The target was a RidA family protein.

Target sequence: MKEIIVSDLPAPNGHYSHAVVFNGAAYLSGILPMGVKPEDSVKAQFKAVFDVIEKILSECGSDLNQVVNCRIYIADLKDWPEINALYAERFGAHKPARVVVPVKELHFGYRLEVELMAAV

Starting minibinder sequence: NDELNEQESKEWYKGPMMLYDGASAEAVAAEMKTMSPRLRRIALDFVLKHVKDKRLAADIAYLANQ

Predicted starting complex, target first:
């Protein structure tokens, strides 16, 4: 089992890694759009999350085409149509297993957080 | 004007990210003091605007400006 810390991302200060690689799979921690602000558009927040996810996946030897399962936490169901369109555009022909989970709130007032696992 | 360059976009949230990780106001402020004045201002603006616990946000701002 290998714990992954991506050097060009802020190191976790909590008790977690960016990802854990085990038995041919990469398990990512939940990613908030910390590179942008909560008042920025859903599109900007989505891009910030997935840009970080791709960096972590690359460090694990994976990419978006190897994503097995994706969990999308959203703070407001009214954002889902836009997030769904961005999701489909970002994944293209690849269709991971997926769940969308509405939550009461996310840290700092962000509109989405994503966790996923991918084949390595 | 206030747009972040590529390096600044990766760095400004290091202090605020510590709050997500459960750090104290003192720890967050100490990290902010290691930042350039420009990045510290950006991080403090974020904390004051987006941290729900407003006493915590005020404590961070006070400590970071010591």
């Amino acid at each position: 089992m290998k714990e992954i810390i991506v050097s060009d991302l802020p190191a976790p200060n909590g008790h977690y890694s960016h990802a854990v690689v085990f038995n041919g799979a990469a398990y990512l921690s939940g990613i908030l759009p910390m590179g942008v602000k909560p008042e920025d558009s859903v599109k900007a927040q989505f891009k910030a999350v997935f840009d970080v996810i791709e960096k972590i996946l690359s460090e694990c030897g994976s990419d978006l085409n190897q994503v097995v399962n994706c969990r999308i936490y959203i703070a407001d169901l009214k954002d889902w149509p836009e997030i769904n369109a961005l999701y489909a555009e970002r994944f293209g022909a690849h269709k991971p297993a997926r769940v969308v989970v509405p939550v009461k709130e996310l840290h700092f007032g962000y509109r989405l957080e994503v966790e996923l696992m991918a084949a390595v | 004007n206030d747009e972040l360059n590529e390096q600044e976009s990766k760095e400004w949230y290091k202090g605020p990210m510590m709050l997500y990780d459960g750090a104290s106001a003192e720890a967050v402020a100490a990290e902010m003091k290691t930042m350039s004045p420009r990045l510290r201002r950006i991080a403090l603006d974020f904390v004051l605007k987006h941290v729900k616990d407003k006493r915590l946000a005020a404590d961070i701002a006070y400590l970071a400006n010591q």

All structures and binding outcomes described here were predicted by computation, and none was measured in a laboratory.

## Candidate 1: Ala64→Leu

Predicted binding to the target, given Ala64→Leu, stayed about level, and the starting design remained the current lead. Neither alanine nor leucine at this site in the binder's fourth helix kept a steady contact with the target, so the added hydrophobic surface apparently had no partner there.

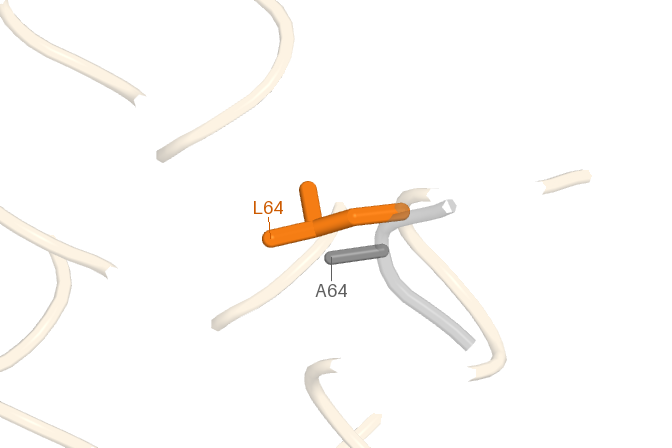
Ala64→Leu is shown with the old side chain gray and the new one orange; target residues, blue in other close-ups, are too distant to be drawn. The close-ups each come from a single predicted structure, whose polar contacts are dashed; the text follows the consensus of the predictions, so the two can differ.

## Candidate 2: Asp21→Gly

With Asp21→Gly in the binder, the complex was predicted to be about as stable as before. Asp21, in the first helix, had packed against target Asn13, Gly14 and Tyr16, hydrogen-bonding to the tyrosine and to the backbone of the other two. Glycine only grazed this loop. However, binder Met17 gained contact with target Pro10, while binder Tyr20 met target Tyr16 and hydrogen-bonded to the backbone of Gly30, which may have offset the loss. The edit was not kept.

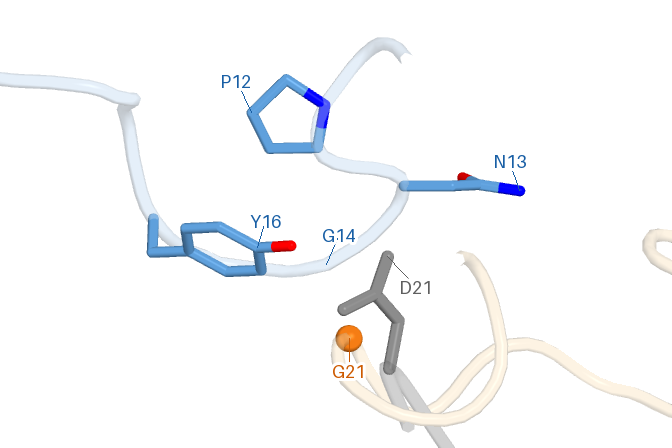
Asp21→Gly is shown beside target Pro12, Asn13, Gly14 and Tyr16.

## Candidate 3: His50→Ile

In essence, His50→Ile pushed predicted binding neither up nor down, and it was set aside. His50, in the binder's third helix, had rested against target Pro38 and Phe108 and hydrogen-bonded to Glu39. The isoleucine side chain, which cannot form that bond, lay against target Pro10 in a different binding pose. A similar outcome thus concealed a rearranged complex.

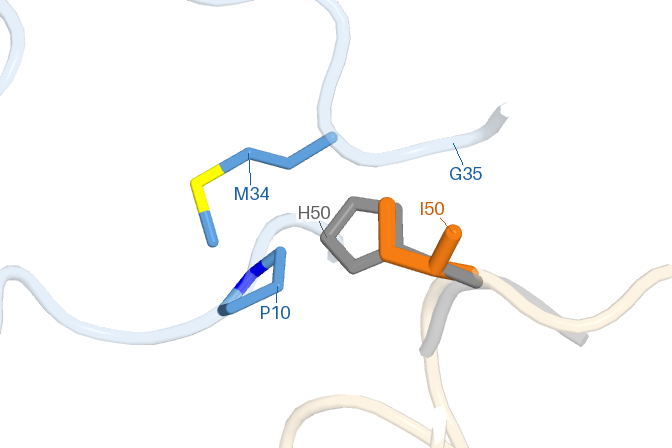
His50→Ile is shown near target Pro10, Met34 and Gly35, with the old binder laid onto the new pose.

## Candidate 4: His50→Tyr

His50→Tyr left the design an about equally good binder in the prediction and was not adopted. Tyrosine offered a larger ring for target Pro38 and Phe108, with its hydrogen-bonding group farther out than histidine's. The binder could not be placed reliably, however, so the fate of the bond to target Glu39 was unknown.

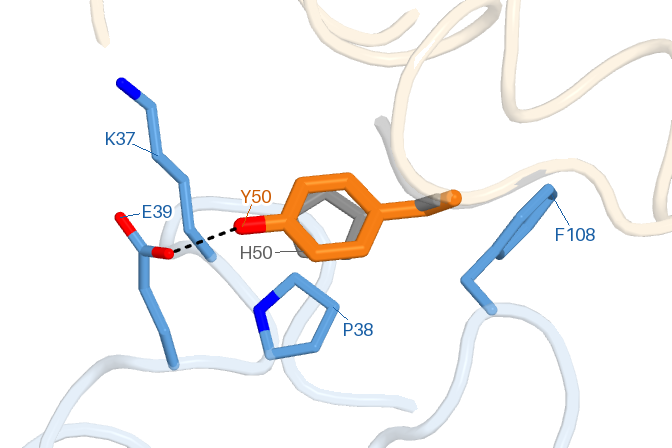
His50→Tyr appears with target Lys37, Pro38, Glu39 and Phe108.

## Candidate 5: Lys49→Glu

In a word, the computed effect of Lys49→Glu was neutral, and the current lead stood. Lys49, in the binder's third helix, had formed a salt bridge with target Glu39. Reversing the charge would ordinarily turn attraction into repulsion, but the new pose was uncertain, and the contacts did not explain the tolerance.

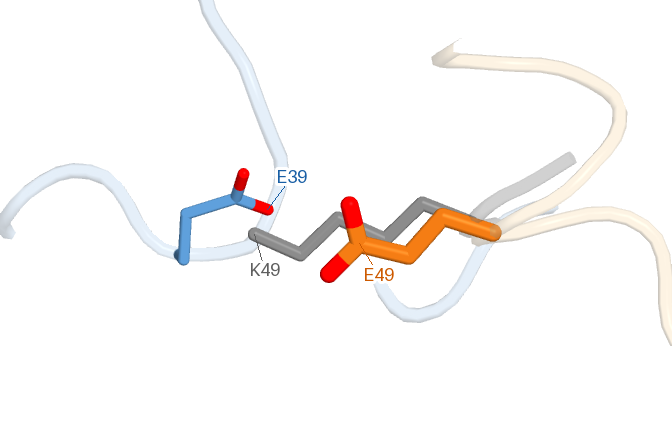
Lys49→Glu is shown with target Glu39.

## Candidate 6: Tyr13→Met

The model suggested that Tyr13→Met left affinity about where it was. Tyr13, in the binder's first helix, had covered target Pro10, Met34 and Gly35, whereas the slimmer methionine retained only Met34. Binder Lys14 lost its contact with target Pro10, and binder Tyr20 its hydrogen bond to target Glu113. A new hydrogen bond from binder Lys10 to the backbone of target Asp8 perhaps compensated. Tyrosine was retained.

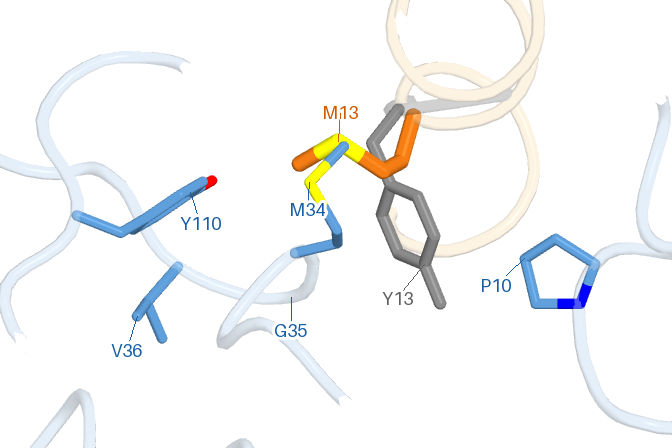
Tyr13→Met appears among target Pro10, Met34, Gly35, Val36 and Tyr110.

## Candidate 7: Asp21→Leu

Given Asp21→Leu, predicted binding dropped, and the edit was discarded. Leucine is branched like aspartate, but its side chain cannot hydrogen-bond to target Tyr16 or the backbone of Asn13 and Gly14. Covering those polar groups with hydrocarbon may have carried a cost that glycine avoided, although no dependable pose supported this inference.

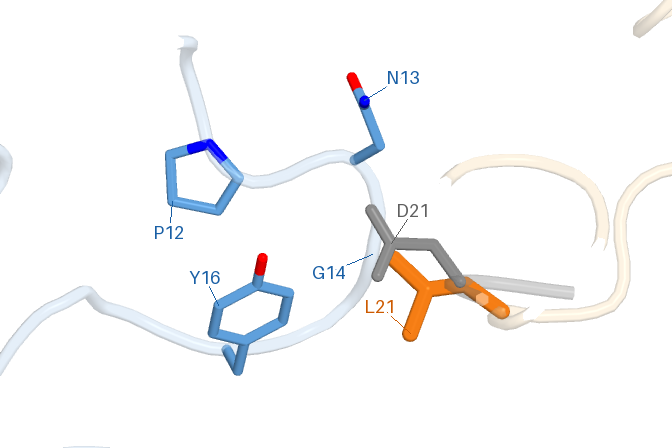
Asp21→Leu is shown beside target Pro12, Asn13, Gly14 and Tyr16.

## Candidate 8: Lys52→Arg

Once the binder acquired Lys52→Arg, the modelled complex was roughly as stable as before. Lys52, in a binder loop, had formed a salt bridge with target Glu105. Arginine preserved the positive charge, but its placement was too uncertain to show whether the pairing survived. The current lead was unchanged.

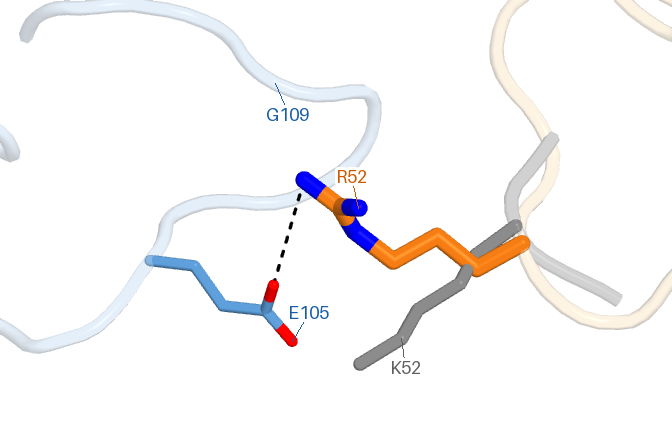
Lys52→Arg appears with target Glu105 and Gly109.

## Candidate 9: Trp12→Gln

Put simply, Trp12→Gln pushed predicted binding downward, and it was rejected. Trp12, in the binder's first helix, had lain against target Lys37. An aromatic face suits both the hydrocarbon stem and the charge of lysine, and polar glutamine probably replaced it poorly. The new contacts could not be established.

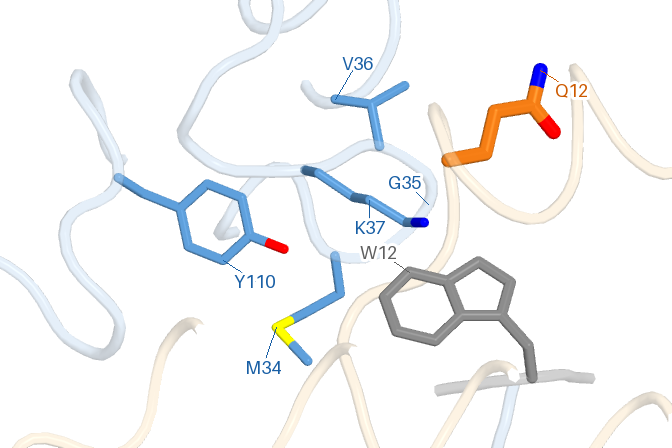
Trp12→Gln, laid onto the earlier design's pose, is shown with target Met34, Gly35, Val36, Lys37 and Tyr110.

## Candidate 10: Asp21→Tyr

Asp21→Tyr left a binder of much the same predicted strength and was not carried forward. Unlike leucine, tyrosine has a hydroxyl that might replace some of aspartate's bonding to the target loop around Asn13. No reliable pose emerged, so the tolerance of so large a ring went unexplained.

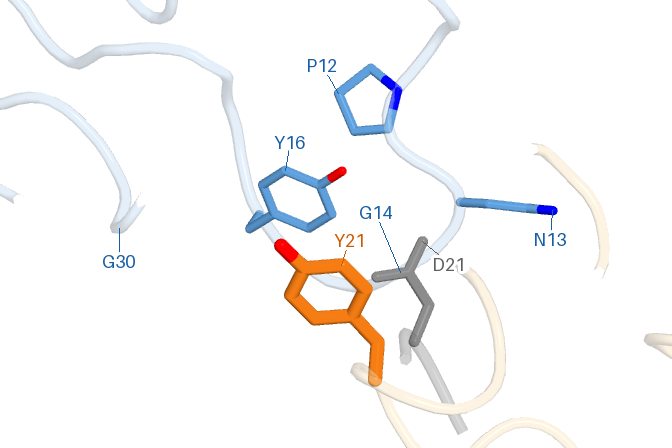
Asp21→Tyr is shown with target Pro12, Asn13, Gly14, Tyr16 and Gly30.

## Candidate 11: Tyr13→Arg

The prediction for Tyr13→Arg was best summed up as neutral, and the current lead held. A flexible, charged side chain replaced the ring that had covered target Pro10, Met34 and Gly35. Its own contacts were unresolved, but together with the methionine result it suggested that an aromatic ring was dispensable here in the starting design.

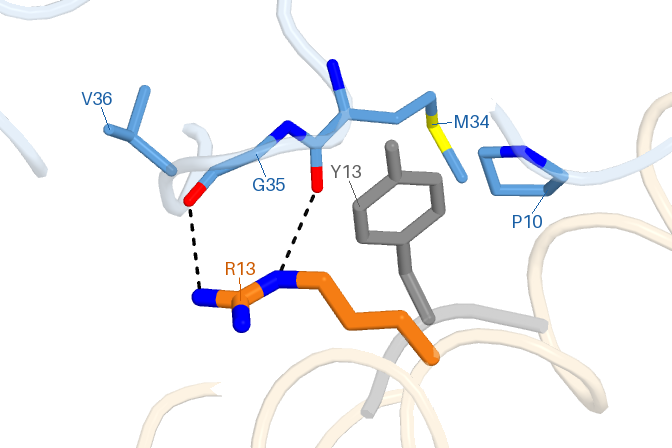
Tyr13→Arg appears beside target Pro10, Met34, Gly35 and Val36.

## Candidate 12: Phe46→Tyr

According to the model, Phe46→Tyr left affinity lower than before, so phenylalanine stayed. Phe46, in the binder's third helix, had nestled against target Pro38, Phe108 and Tyr110. The added hydroxyl may have crowded these rings or been buried without a partner, though the pose was too doubtful to tell.

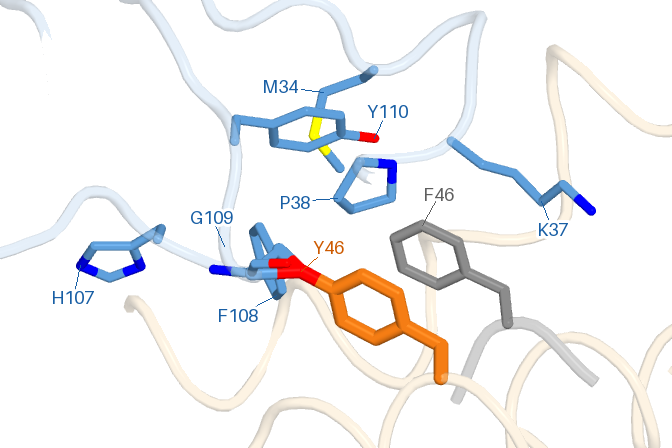
Phe46→Tyr is shown among target residues including Lys37, Pro38, Phe108 and Tyr110.

## Candidate 13: Trp12→Phe

Predicted binding, given Trp12→Phe, rose sharply, and this candidate became the current lead. Where tryptophan had packed against target Lys37, phenylalanine engaged Val36 as well. Its neighbors in the first helix also gained: binder Ser9 hydrogen-bonded to the backbone of target Gly35, binder Tyr13 reached target Val52, and binder Pro16 met target Met34. Binder Met18 lost its contact with target Asn13, and binder Tyr20 its hydrogen bond to target Glu113.

The smaller ring plausibly let the helix seat more snugly while preserving the aromatic face that glutamine had lacked.

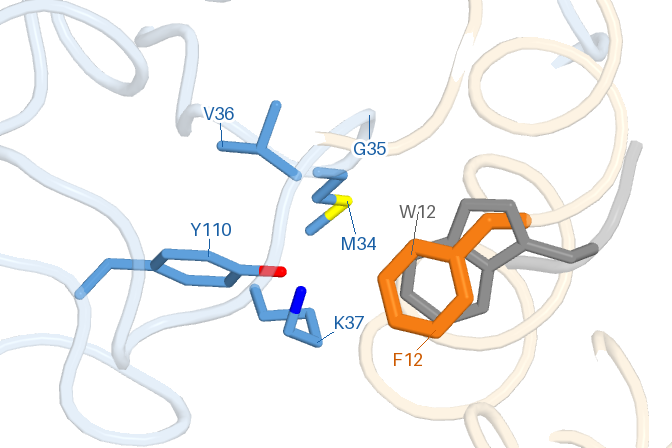
Trp12→Phe is shown with target Met34, Gly35, Val36, Lys37 and Tyr110.

## Candidate 14: Arg55→Gln

With Arg55→Gln added, the complex was predicted to be more stable, and the edit joined Trp12→Phe in the current lead. Neither residue at this site in the binder's fourth helix made a lasting contact with the target, so direct contacts did not account for the gain. Removing a positive charge may have acted through the binder's fold or its overall electrostatics.

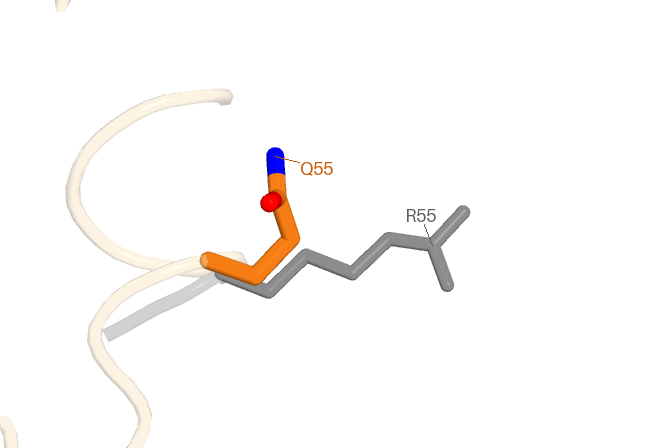
Arg55→Gln is shown with no target residue near enough to be drawn.

## Candidate 15: Gly15→Val

Overall, Gly15→Val pushed predicted binding upward, and the current lead took on this edit too. Neither residue touched the target consistently. Contacts were in fact lost elsewhere, between binder Tyr13 and target Val52, binder Met17 and target Pro12, and binder Phe46 and target Tyr110. Replacing a flexible glycine may have steadied the first helix, but the interface itself offered no explanation.

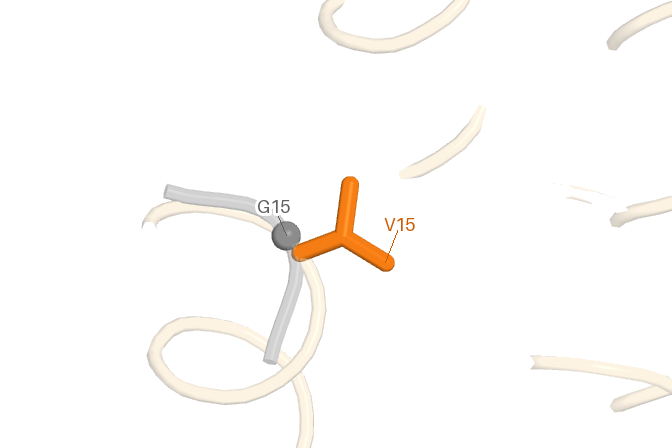
Gly15→Val is shown with no target residue within drawing distance.

## Candidate 16: Pro16→Gln

Pro16→Gln left the design a comparable binder by computation and was not retained. Pro16, in the binder's first helix, had packed against target Met34 and Phe108. Glutamine kept the former, gave up the latter, and hydrogen-bonded to target Tyr110 and the backbone of Gly35.

Binder Phe12 gained contact with target Gly35, and binder Tyr13 regained target Val52. Meanwhile binder Met17 lost target Ala11, and binder Asp21 lost its bond to the backbone of target Gly14. Gains and losses appeared to cancel.

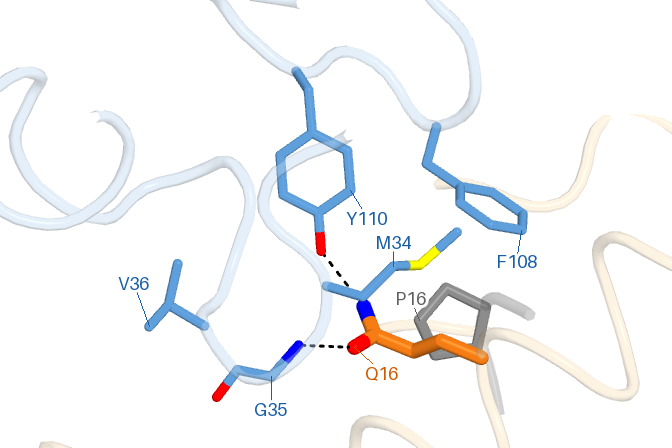
Pro16→Gln appears with target Met34, Gly35, Val36, Phe108 and Tyr110.

## Candidate 17: Phe46→Trp

In short, the predicted outcome of Phe46→Trp was far worse, and the current lead stood. Phenylalanine had contacted target Pro38 and Phe108; tryptophan kept Phe108 but exchanged Pro38 for Lys37. Binder Phe12 also lost target Val36, although binder Tyr13 recovered target Val52. Taken with the tyrosine result, this suggested a site with little room for anything larger or more polar than a phenyl ring.

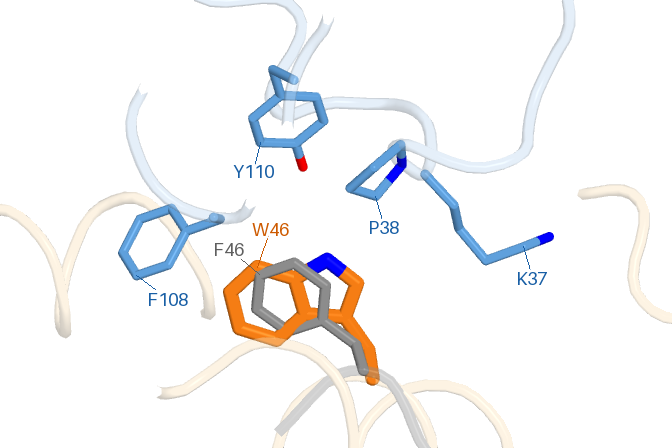
Phe46→Trp is shown beside target Lys37, Pro38, Phe108 and Tyr110.

## Candidate 18: Asp21→Gln

The model indicated that Asp21→Gln left affinity lower than before, and aspartate was kept. Glutamine still hydrogen-bonded to target Tyr16 and the backbone of Asn13, and it touched Pro12, but it neither packed against nor bonded to Gly14. Binder Met17 also lost target Pro10 and Ala11. The longer, uncharged side chain may have disturbed the fit to this loop, although size alone was an unlikely cause, since tyrosine had been tolerated in the starting design.

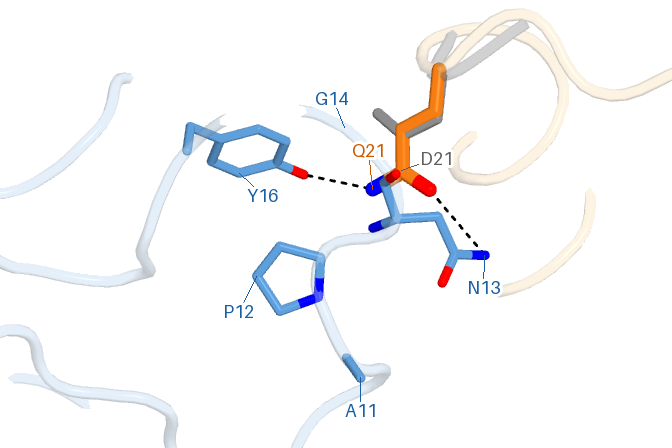
Asp21→Gln appears with target Ala11, Pro12, Asn13, Gly14 and Tyr16.

## The final design and the target's preferences

The best design carried Trp12→Phe/Gly15→Val/Arg55→Gln. It was predicted to bind far better than the starting design, and its interface was modelled with confidence.

Final sequence: NDELNEQESKEFYKVPMMLYDGASAEAVAAEMKTMSPRLRRIALDFVLKHVKDKQLAADIAYLANQ

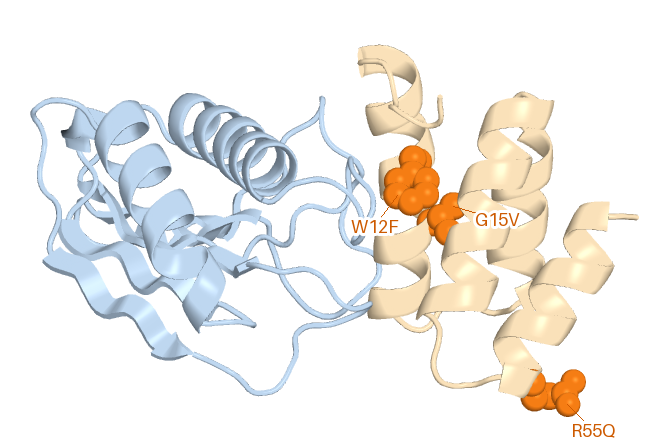
The whole final complex is shown with the target pale blue, the binder pale orange and the side chains that differ from the start as orange spheres.

The predictions favored compact, nonpolar aromatic rings at binder positions 12 and 46, with Phe12 against target Val36 and Lys37, and Phe46 against target Pro38 and Phe108. Binder Tyr13, Pro16, Met17, Leu19 and Tyr20 extended this packing across a largely hydrophobic surface that included target Pro10, Leu32, Met34 and Phe108. Positions 13 and 16 tolerated the substitutions tried, while the others in that group were not varied.

Polar contacts completed the interface. Binder Asp21 hydrogen-bonded to target Asn13, Gly14 and Tyr16, binder His50 bonded to target Glu39 and the backbone of Phe108, and binder Lys52 paired with target Glu105. No replacement improved on these residues, though several were neutral. Away from direct contact, the predictions preferred valine to glycine at binder position 15 and glutamine to arginine at 55.

The choices to avoid in the binder, as computed, were glutamine or tryptophan at position 12, leucine or glutamine at 21, and tyrosine or especially tryptophan at 46.